# Designing a minibinder against the 4'-phosphopantetheinyl transferase Sfp

The target is the 4'-phosphopantetheinyl transferase Sfp from Rhizobiaceae.

Target sequence: MKIWQIDLNVLPDQWPDCLAWLNHEEQEKYHGLKNRHDARRFAVAHVALRRILAGWLIIEPWDVKFAYSQWRRPYVLGGPFFSMSRSGGLALVAVSHHPLLGIDVECLDQVVEWSWLETIWSPAEWRRLRTMKNAPELLLRLWVRKEAAVKALGLGLTHPLSQVVVPLSEQTGLNGARLWVRNNQVSHCWRLYDLPTKGGFIGSIVTARPVAPENLAVHAFPP

Starting binder: MTKVLEFLGLADPESDKLAAEFDAVHERIEELKRAGRPADPAEIRALQFRLQSLFRMLKARRDYQ

The predicted pose of the binder on its target:
């Protein structure tokens, strides 16, 4: 597994020619966004994603073919498996030979709306959160962990998110934390890792398998 | 702009539609809580699932769209 961070405020050296690497749907999205700042960030993220996947597949960026889930999550038929998240000027991309991974990132200046939390969180998480009004960074970290877990589990929209309990500790360390998910009669043990993202951002990844500490490094893209 | 759109940094017409439904579902849950009579637990659960689903759709738009 390899993890990348992309500065979305920096145009690639091949700009604007690299826009031709995007497929028809991606180019329509780029041209359809009214806010040109958001459009450039979209294009930078998707050009980087294509370059990362093309490097893994040993093909050209324009030869990467995406299919889409019912939730519009892109994937590559036959692999590799990947997860992407964006917040503000940063994107995270994880790529693996193994399925079932989810990555999430948030900018530290994000404010989580309290009125949403009662529905999204488990009773144990909710009780802890009620005491954390003066710890907004920890609250955001718990939110990022929850989102990464939901992405990895692939539960879609029909599973109660309150049943997915994430670690409440401030730090997971290099060995990560265990995440237990009940699926009726069977418990599955997943791994959660807080990532060493660029300053000003909080990132986490959830995987079905343990990840060696050297594979948890967050590499700048382009290298 | 709604609070959910501000949180996610979204500003496109499809996100506007999803956010409007998100707000309507959230307000409906709050109305049921304020009613002062026991709300149907099945109705509350269905609205809570819809709220989660709408948030997940908006989040996916930020991450992939």
């Amino acid at each position: 597994m390899k993890i990348w961070q992309i500065d979305l405020n920096v145009l690639p050296d091949q700009w604007p020619d690299c826009l031709a690497w995007l497929n028809h749907e991606e180019q329509e999205k780029y041209h359809g966004l009214k806010n040109r700042h958001d459009a450039r960030r979209f294009a930078v993220a998707h050009v980087a994603l294509r370059r990362i996947l093309a490097g893994w597949l040993i093909i050209e960026p324009w030869d990467v073919k995406f299919a889409y889930s019912q939730w519009r999550r892109p994937y590559v038929l036959g692999g590799p498996f990947f997860s992407m998240s964006r917040s503000g000027g940063l994107a995270l991309v994880a790529v693996s030979h193994h399925p079932l991974l989810g990555i999430d990132v948030e900018c530290l200046d994000q404010v989580v709306e309290w009125s949403w939390l009662e529905t999204i969180w488990s009773p144990a998480e909710w009780r802890r959160l009620r005491t954390m009004k003066n710890a907004p960074e920890l609250l955001l970290r718990l939110w990022v962990r929850k989102e990464a877990a939901v992405k990895a589990l692939g539960l879609g929209l029909t599973h109660p998110l309150s049943q997915v309990v994430v670690p409440l500790s401030e730090q997971t360390g290099l060995n990560g934390a265990r995440l237990w998910v009940r699926n009726n009669q069977v418990s599955h043990c997943w791994r959660l890792y807080d990532l060493p993202t660029k300053g000003g951002f909080i990132g986490s990844i959830v995987t079905a398998r343990p990840v060696a500490p050297e594979n948890l490094a967050v590499h700048a893209f382009p290298p | 702009m709604t609070k959910v759109l501000e949180f996610l940094g979204l500003a496109d017409p499809e996100s506007d539609k999803l956010a409007a439904e998100f707000d309507a579902v959230h307000e409906r849950i709050e109305e049921l809580k304020r009613a002062g009579r026991p709300a149907d637990p099945a109705e509350i659960r269905a609205l809570q699932f819809r709220l989660q689903s709408l948030f997940r759709m908006l989040k996916a738009r930020r991450d992939y769209q």

Nothing here is measured in an assay; all structures and effects on binding are a model's predictions.

## K3R + A60R

Binding after K3R + A60R is predicted to be about the same, so the starting binder remains the baseline. Binder A60 only grazes target W71, whereas R60 forms a salt bridge with target E147 but lies against the like-charged K151. Binder position 3 gives up its salt bridge to target E113, and the binder shifts, with its V4 and F7 leaving target W116. Gains and losses appear to cancel.

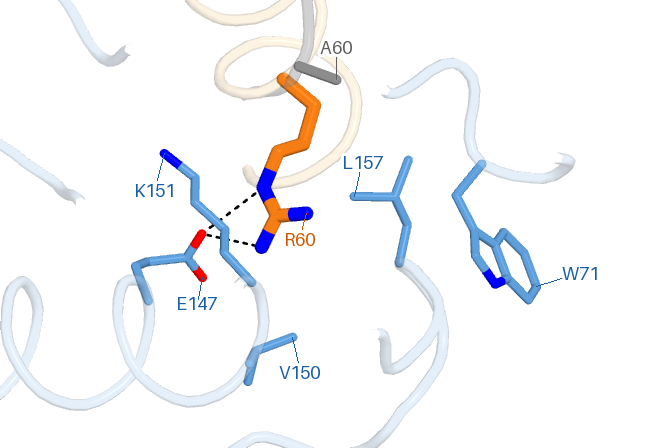
A60R near target W71, E147, K151 and L157, with the old side chain in gray, the new one in orange and target residues in blue. Only one of the repeated predictions is pictured each time, with dashes for its possible hydrogen bonds; the text counts only contacts that most of the models share.

## R62W + Y64W

In terms of predicted binding, R62W + Y64W makes the binder far inferior to the baseline. Binder R62 normally pairs with target E106 and hydrogen-bonds to R86, while binder Y64 rests against target R73, P74 and M84. The mutant cannot be placed reliably, so its contacts are unknown. Bulky indoles may not fit here, and tryptophan cannot replace arginine's charge. Neither mutation is kept.

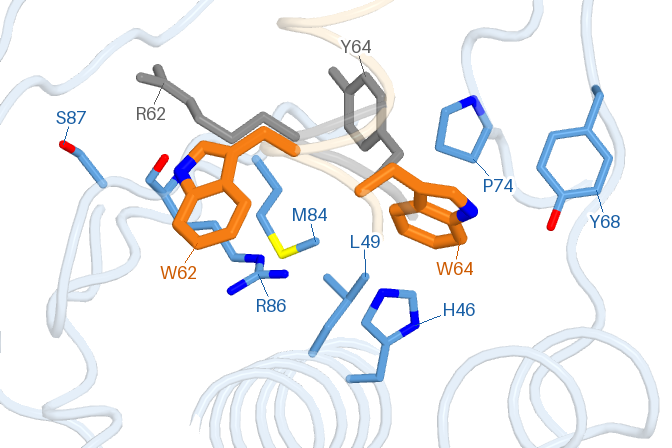
R62W + Y64W, with target H46, P74, M84, R86 and S87.

## H26Q + S53L

With H26Q + S53L present, the binder's hold on the target is expected to stay much the same. The ring of binder H26 lies against target W116, which glutamine only brushes. At binder position 53, leucine meets target L157 just as serine does. Unless the two effects offset each other, neither matters much, and the baseline stands.

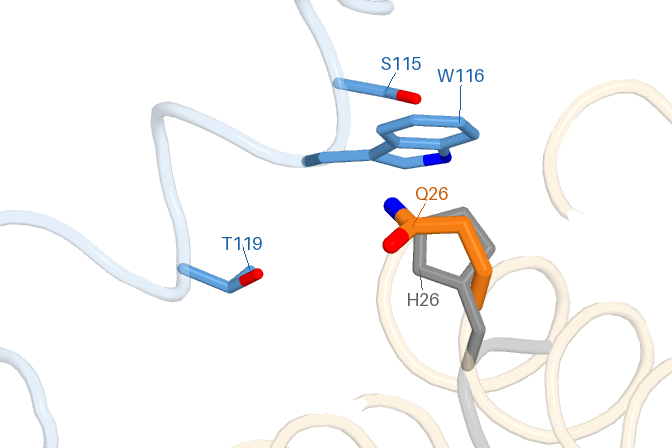
H26Q, with target S115, W116 and T119.

## F22L + R56H

The F22L + R56H mutant, modelled in complex with the target, seems no different as a binder and is not carried forward. Binder L22 preserves the phenylalanine's contact with target W116. Binder H56 replaces the salt bridge to target E147 with a hydrogen bond, and binder K59 now pairs with that glutamate. This rearrangement may compensate for the missing arginine.

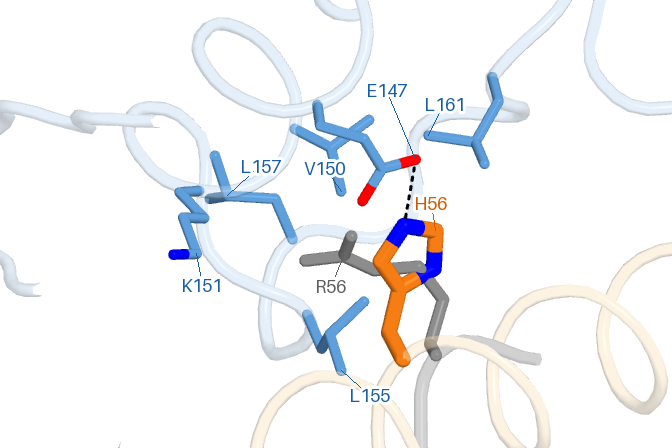
R56H, with target E147, V150, L155 and L157.

## K3G + F55L

Computed binding after K3G + F55L is essentially unchanged, and so is the baseline. Glycine removes the salt bridge to target E113, and leucine loses the contact that binder F55 makes with target W143. The binder settles differently, bringing its L51 against target W116 and L117 as its V4 and F7 leave W116. This hydrophobic surface seems to accept more than one arrangement.

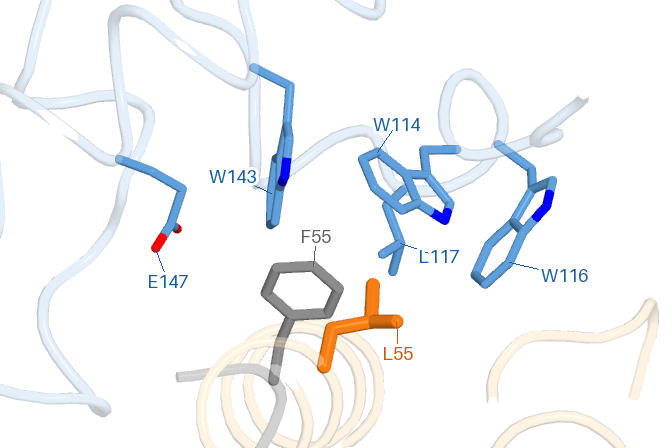
F55L, with target W116, L117 and W143.

## H26N + A60L

For binding the target, H26N + A60L is predicted to leave the binder on par with the baseline. Asparagine, like glutamine before it, only skims target W116. Binder L60 reaches target W71 and L157, although binder S53 loses touch with L157. The added nonpolar contact brings no evident net benefit, and both mutations are set aside.

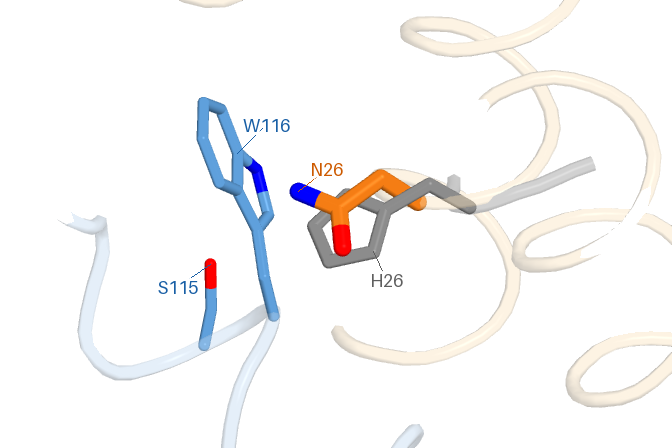
H26N, with target S115 and W116.

## R56Y + Y64R

When R56Y + Y64R is present, the binder's hold is predicted to loosen. Binder Y56 hydrogen-bonds to target E147 in place of the salt bridge, much as the tolerated histidine does, so suspicion falls on Y64R. That arginine abandons the tyrosine's site at target R73, P74 and M84, moving to Y68 and close to the positive R72. Lost aromatic packing and charge repulsion are plausible costs. The baseline is retained.

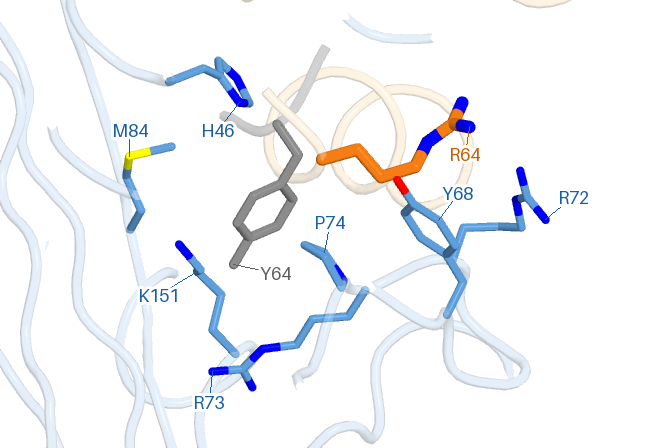
Y64R, with target Y68, R72, R73, P74 and M84.

## A11S

Modelled with the target, the A11S mutant appears to be a stronger binder, and it becomes the baseline. Binder A11 sits in the loop after helix 1 and has no lasting contact with the target. Serine adds a small hydroxyl group and hydrogen-bonds to the backbone of target K34 and N35, while binder D16 gains a salt bridge to K34. This lone mutation probably helps by fastening the binder's loop to a loop of the target.

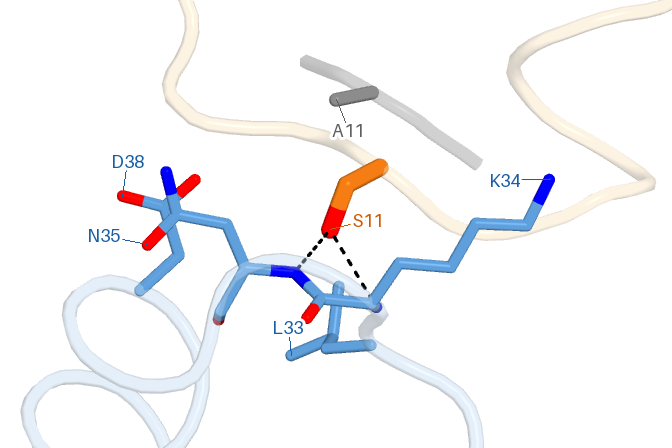
A11S, with target L33, K34, N35 and D38.

## F49L + Q52E

Binding after F49L + Q52E is predicted to be stronger, and both helix 3 mutations join A11S in the baseline. Binder L49 keeps the contact with target P160 and adds T119. Binder E52, like the glutamine, hydrogen-bonds to target T119 and lies against I120 and L161, but it also bonds to the L161 backbone. A carboxylate is well suited to accepting hydrogen bonds from a hydroxyl and a backbone amide together, though this mutant alone cannot apportion the credit.

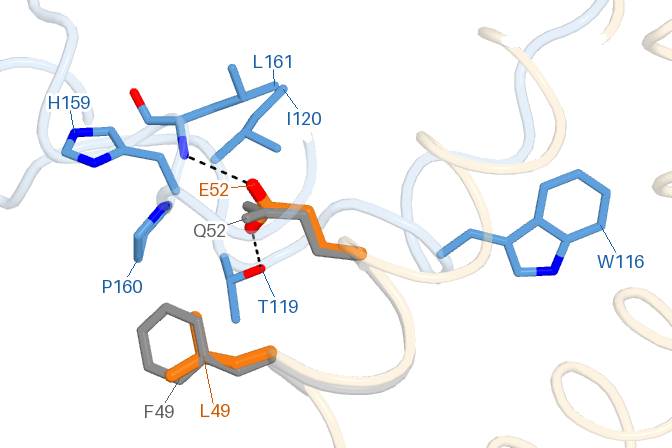
F49L + Q52E, with target T119, I120, P160 and L161.

## E52V + R56P

In terms of modelled binding, E52V + R56P leaves the binder far inferior to the baseline and is discarded. Valine still touches target L161 but cannot make the glutamate's hydrogen bonds. Proline forfeits the arginine's salt bridge to target E147 and its bonds to the backbone of G156, L157 and H159, and it probably distorts helix 3. The binder shifts, and even its distant S11 loses the bond to target K34.

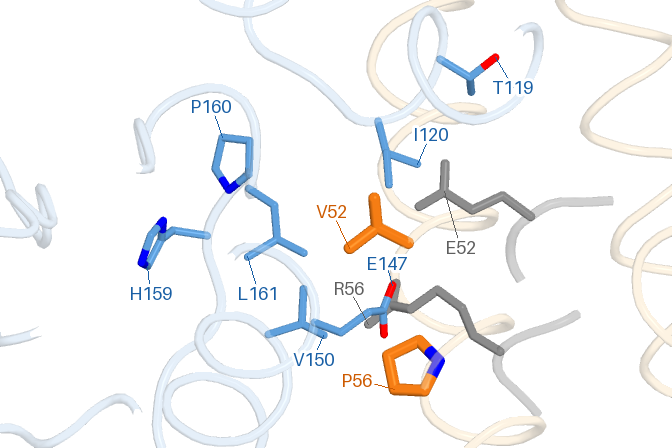
E52V + R56P, with target T119, E147, V150, H159 and L161.

## S11P + F22L

With S11P + F22L in place, the binder's grip is expected to loosen, so the baseline stays. Proline lacks the serine hydroxyl, and the hydrogen bonds to target K34 and N35 give way to glancing contact. Binder L22 still meets target W116. Since F22L is tolerated alongside R56H, S11P is the likelier cause.

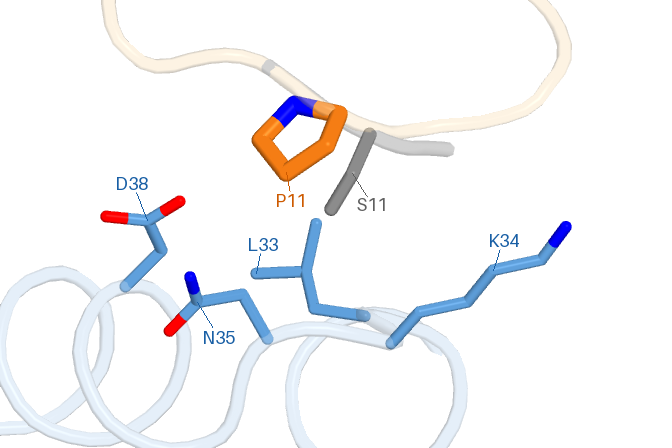
S11P, with target L33, K34, N35 and D38.

## G9I + D12N

The G9I + D12N mutant, modelled in the complex, appears to be a far weaker binder and is dropped. Contacts at these loop positions do not explain why: binder residue 9 still grazes target D38, and residue 12 still rests on target L33. Nearby, binder F7 loses its backbone bond to target Q110 and its contact with V111. The loop's shape may depend on glycine's backbone freedom or on aspartate's charge.

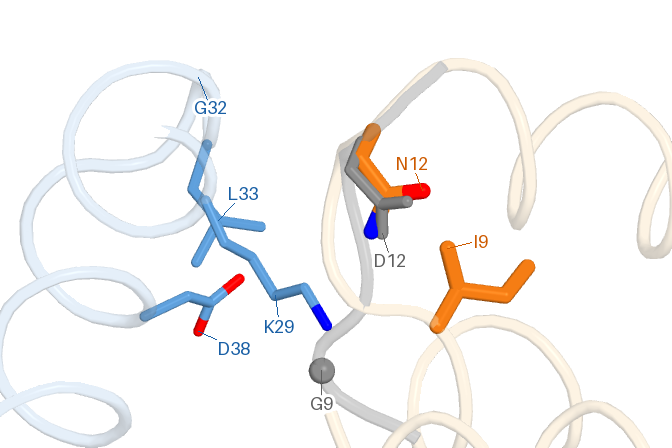
G9I + D12N, with target K29, G32, L33 and D38.

## E52Q

Predicted binding after E52Q is weaker, so the baseline keeps E52. This reversion isolates binder position 52. Glutamine bonds to the backbone of target H159 and L161 but loses the hydrogen bond to T119, and binder K59 loses its salt bridge to target E147. Reaching the L161 backbone is thus not unique to glutamate. Its advantage may lie in bonding to target T119 and L161 at once, whereas glutamine manages one or the other.

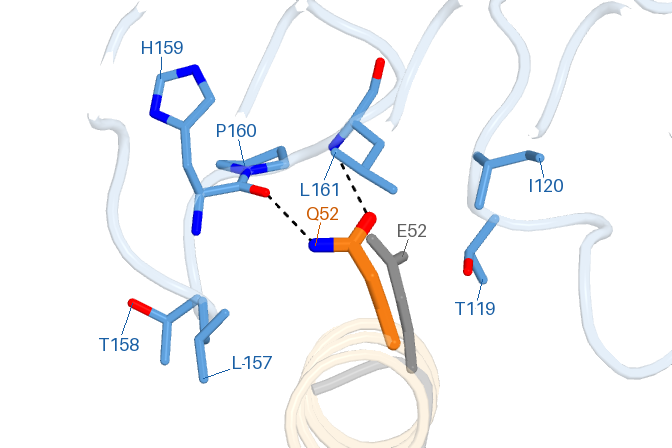
E52Q, with target T119, I120, H159, P160 and L161.

## L8F + S53V

For binding the target, L8F + S53V is predicted to make the binder superior to the baseline, and both mutations are adopted. Binder S53 only brushes target L157 and T158, whereas valine sits against T158. Position 8 in binder helix 1 makes no persistent target contact with either side chain. Valine's nonpolar contact is the visible explanation, but an indirect effect of F8 on the binder's fold cannot be excluded.

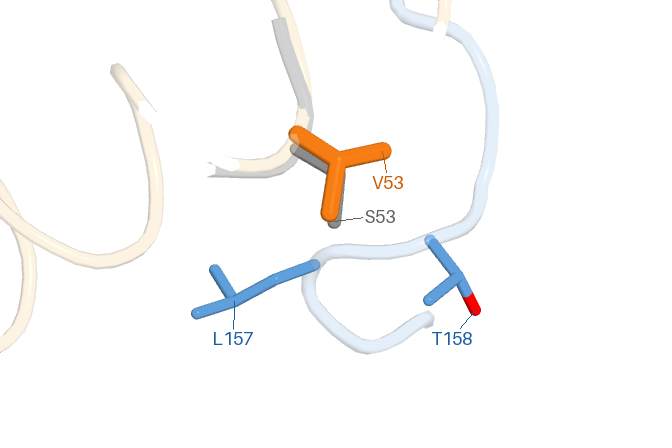
S53V, with target L157 and T158.

## L49F

With L49F present, the binder's hold is expected to remain about as it is, and the baseline keeps leucine. Binder L49 here leans on target T119, while phenylalanine contacts target P160 instead. The apparently even exchange supports Q52E as the main source of the gain from F49L + Q52E.

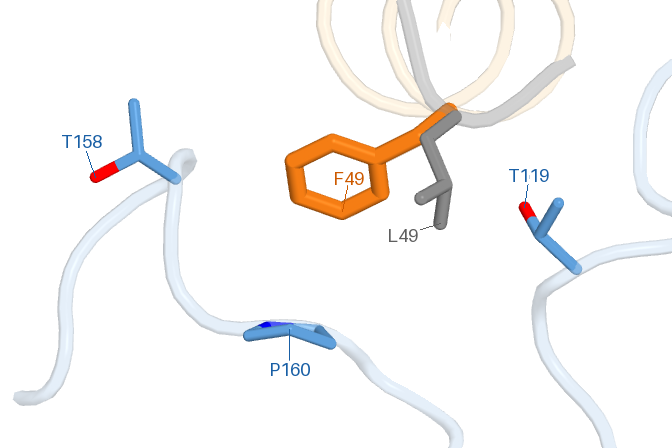
L49F, with target T119, T158 and P160.

## R56M + D63I

Modelled against the target, the R56M + D63I mutant seems a far weaker binder and is not kept. Methionine touches target L161 but loses the E147 salt bridge and the bonds to the L157 and H159 backbone. Binder D63 hydrogen-bonds to target S85 and R86 and pairs with K151, whereas isoleucine finds no stable partner. Both mutations put nonpolar groups into polar sites, and either could account for much of the loss.

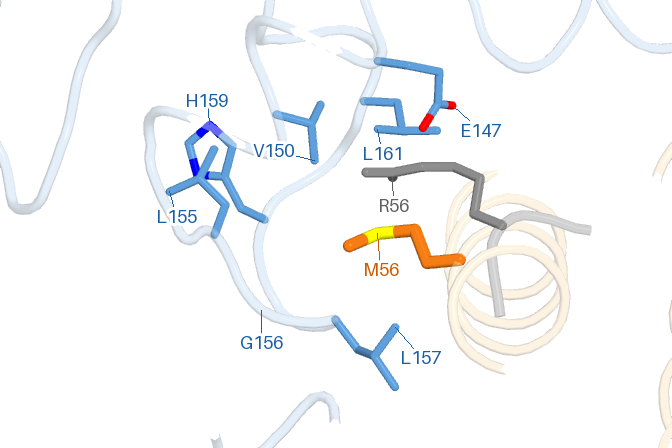
R56M, with target E147, L157, H159 and L161.

## A11S + F49L + Q52E + L8F + S53V

The best design overall carries these five mutations. It is predicted to bind far better than the starting binder, and its interface is modelled with confidence.

Final sequence: MTKVLEFFGLSDPESDKLAAEFDAVHERIEELKRAGRPADPAEIRALQLRLEVLFRMLKARRDYQ

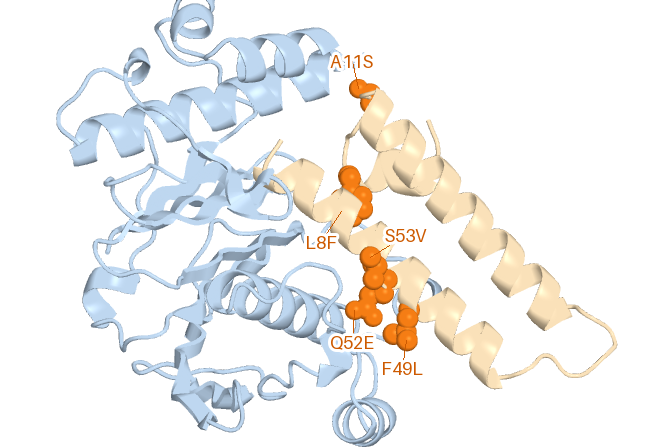
The whole final complex, with the target in pale blue, the binder in pale orange and side chains that differ from the start as orange spheres.

## What this target wants from a binder

The predictions favor a polar network along binder helix 3. Position 52 prefers glutamate to glutamine, linking target T119 to the L161 backbone. Position 56 suits a side chain that can bond to target E147, with arginine retained and histidine tolerated in an early mutant. Binder K59 and R62 meet the acidic patch of target D104 and E106, while binder D63 engages target S85, R86 and K151. Binder Y64 lays its ring against target R72, R73 and P74. Positions 56 and 62 to 64 change only in double mutants, and 59 never changes, so their individual importance is inferred.

Away from that helix, the predictions favor serine at binder position 11, bonded to the backbone of target K34 and N35, with binder G9 and D12 left intact. Nonpolar binder residues, including F7, F22, L51 and F55, cover the surface around target W116 and W143, and binder V53, favored together with F8, meets target T158. Binder positions 3, 22, 26, 49, 55 and 60 appear to allow some variation.

The changes to avoid, according to the predictions, are those found in the weaker mutants: proline at binder position 11 or 56, nonpolar replacements for the charges at 52, 56 and 63, tryptophans at 62 and 64 together, and a positive charge at 64 beside target R72.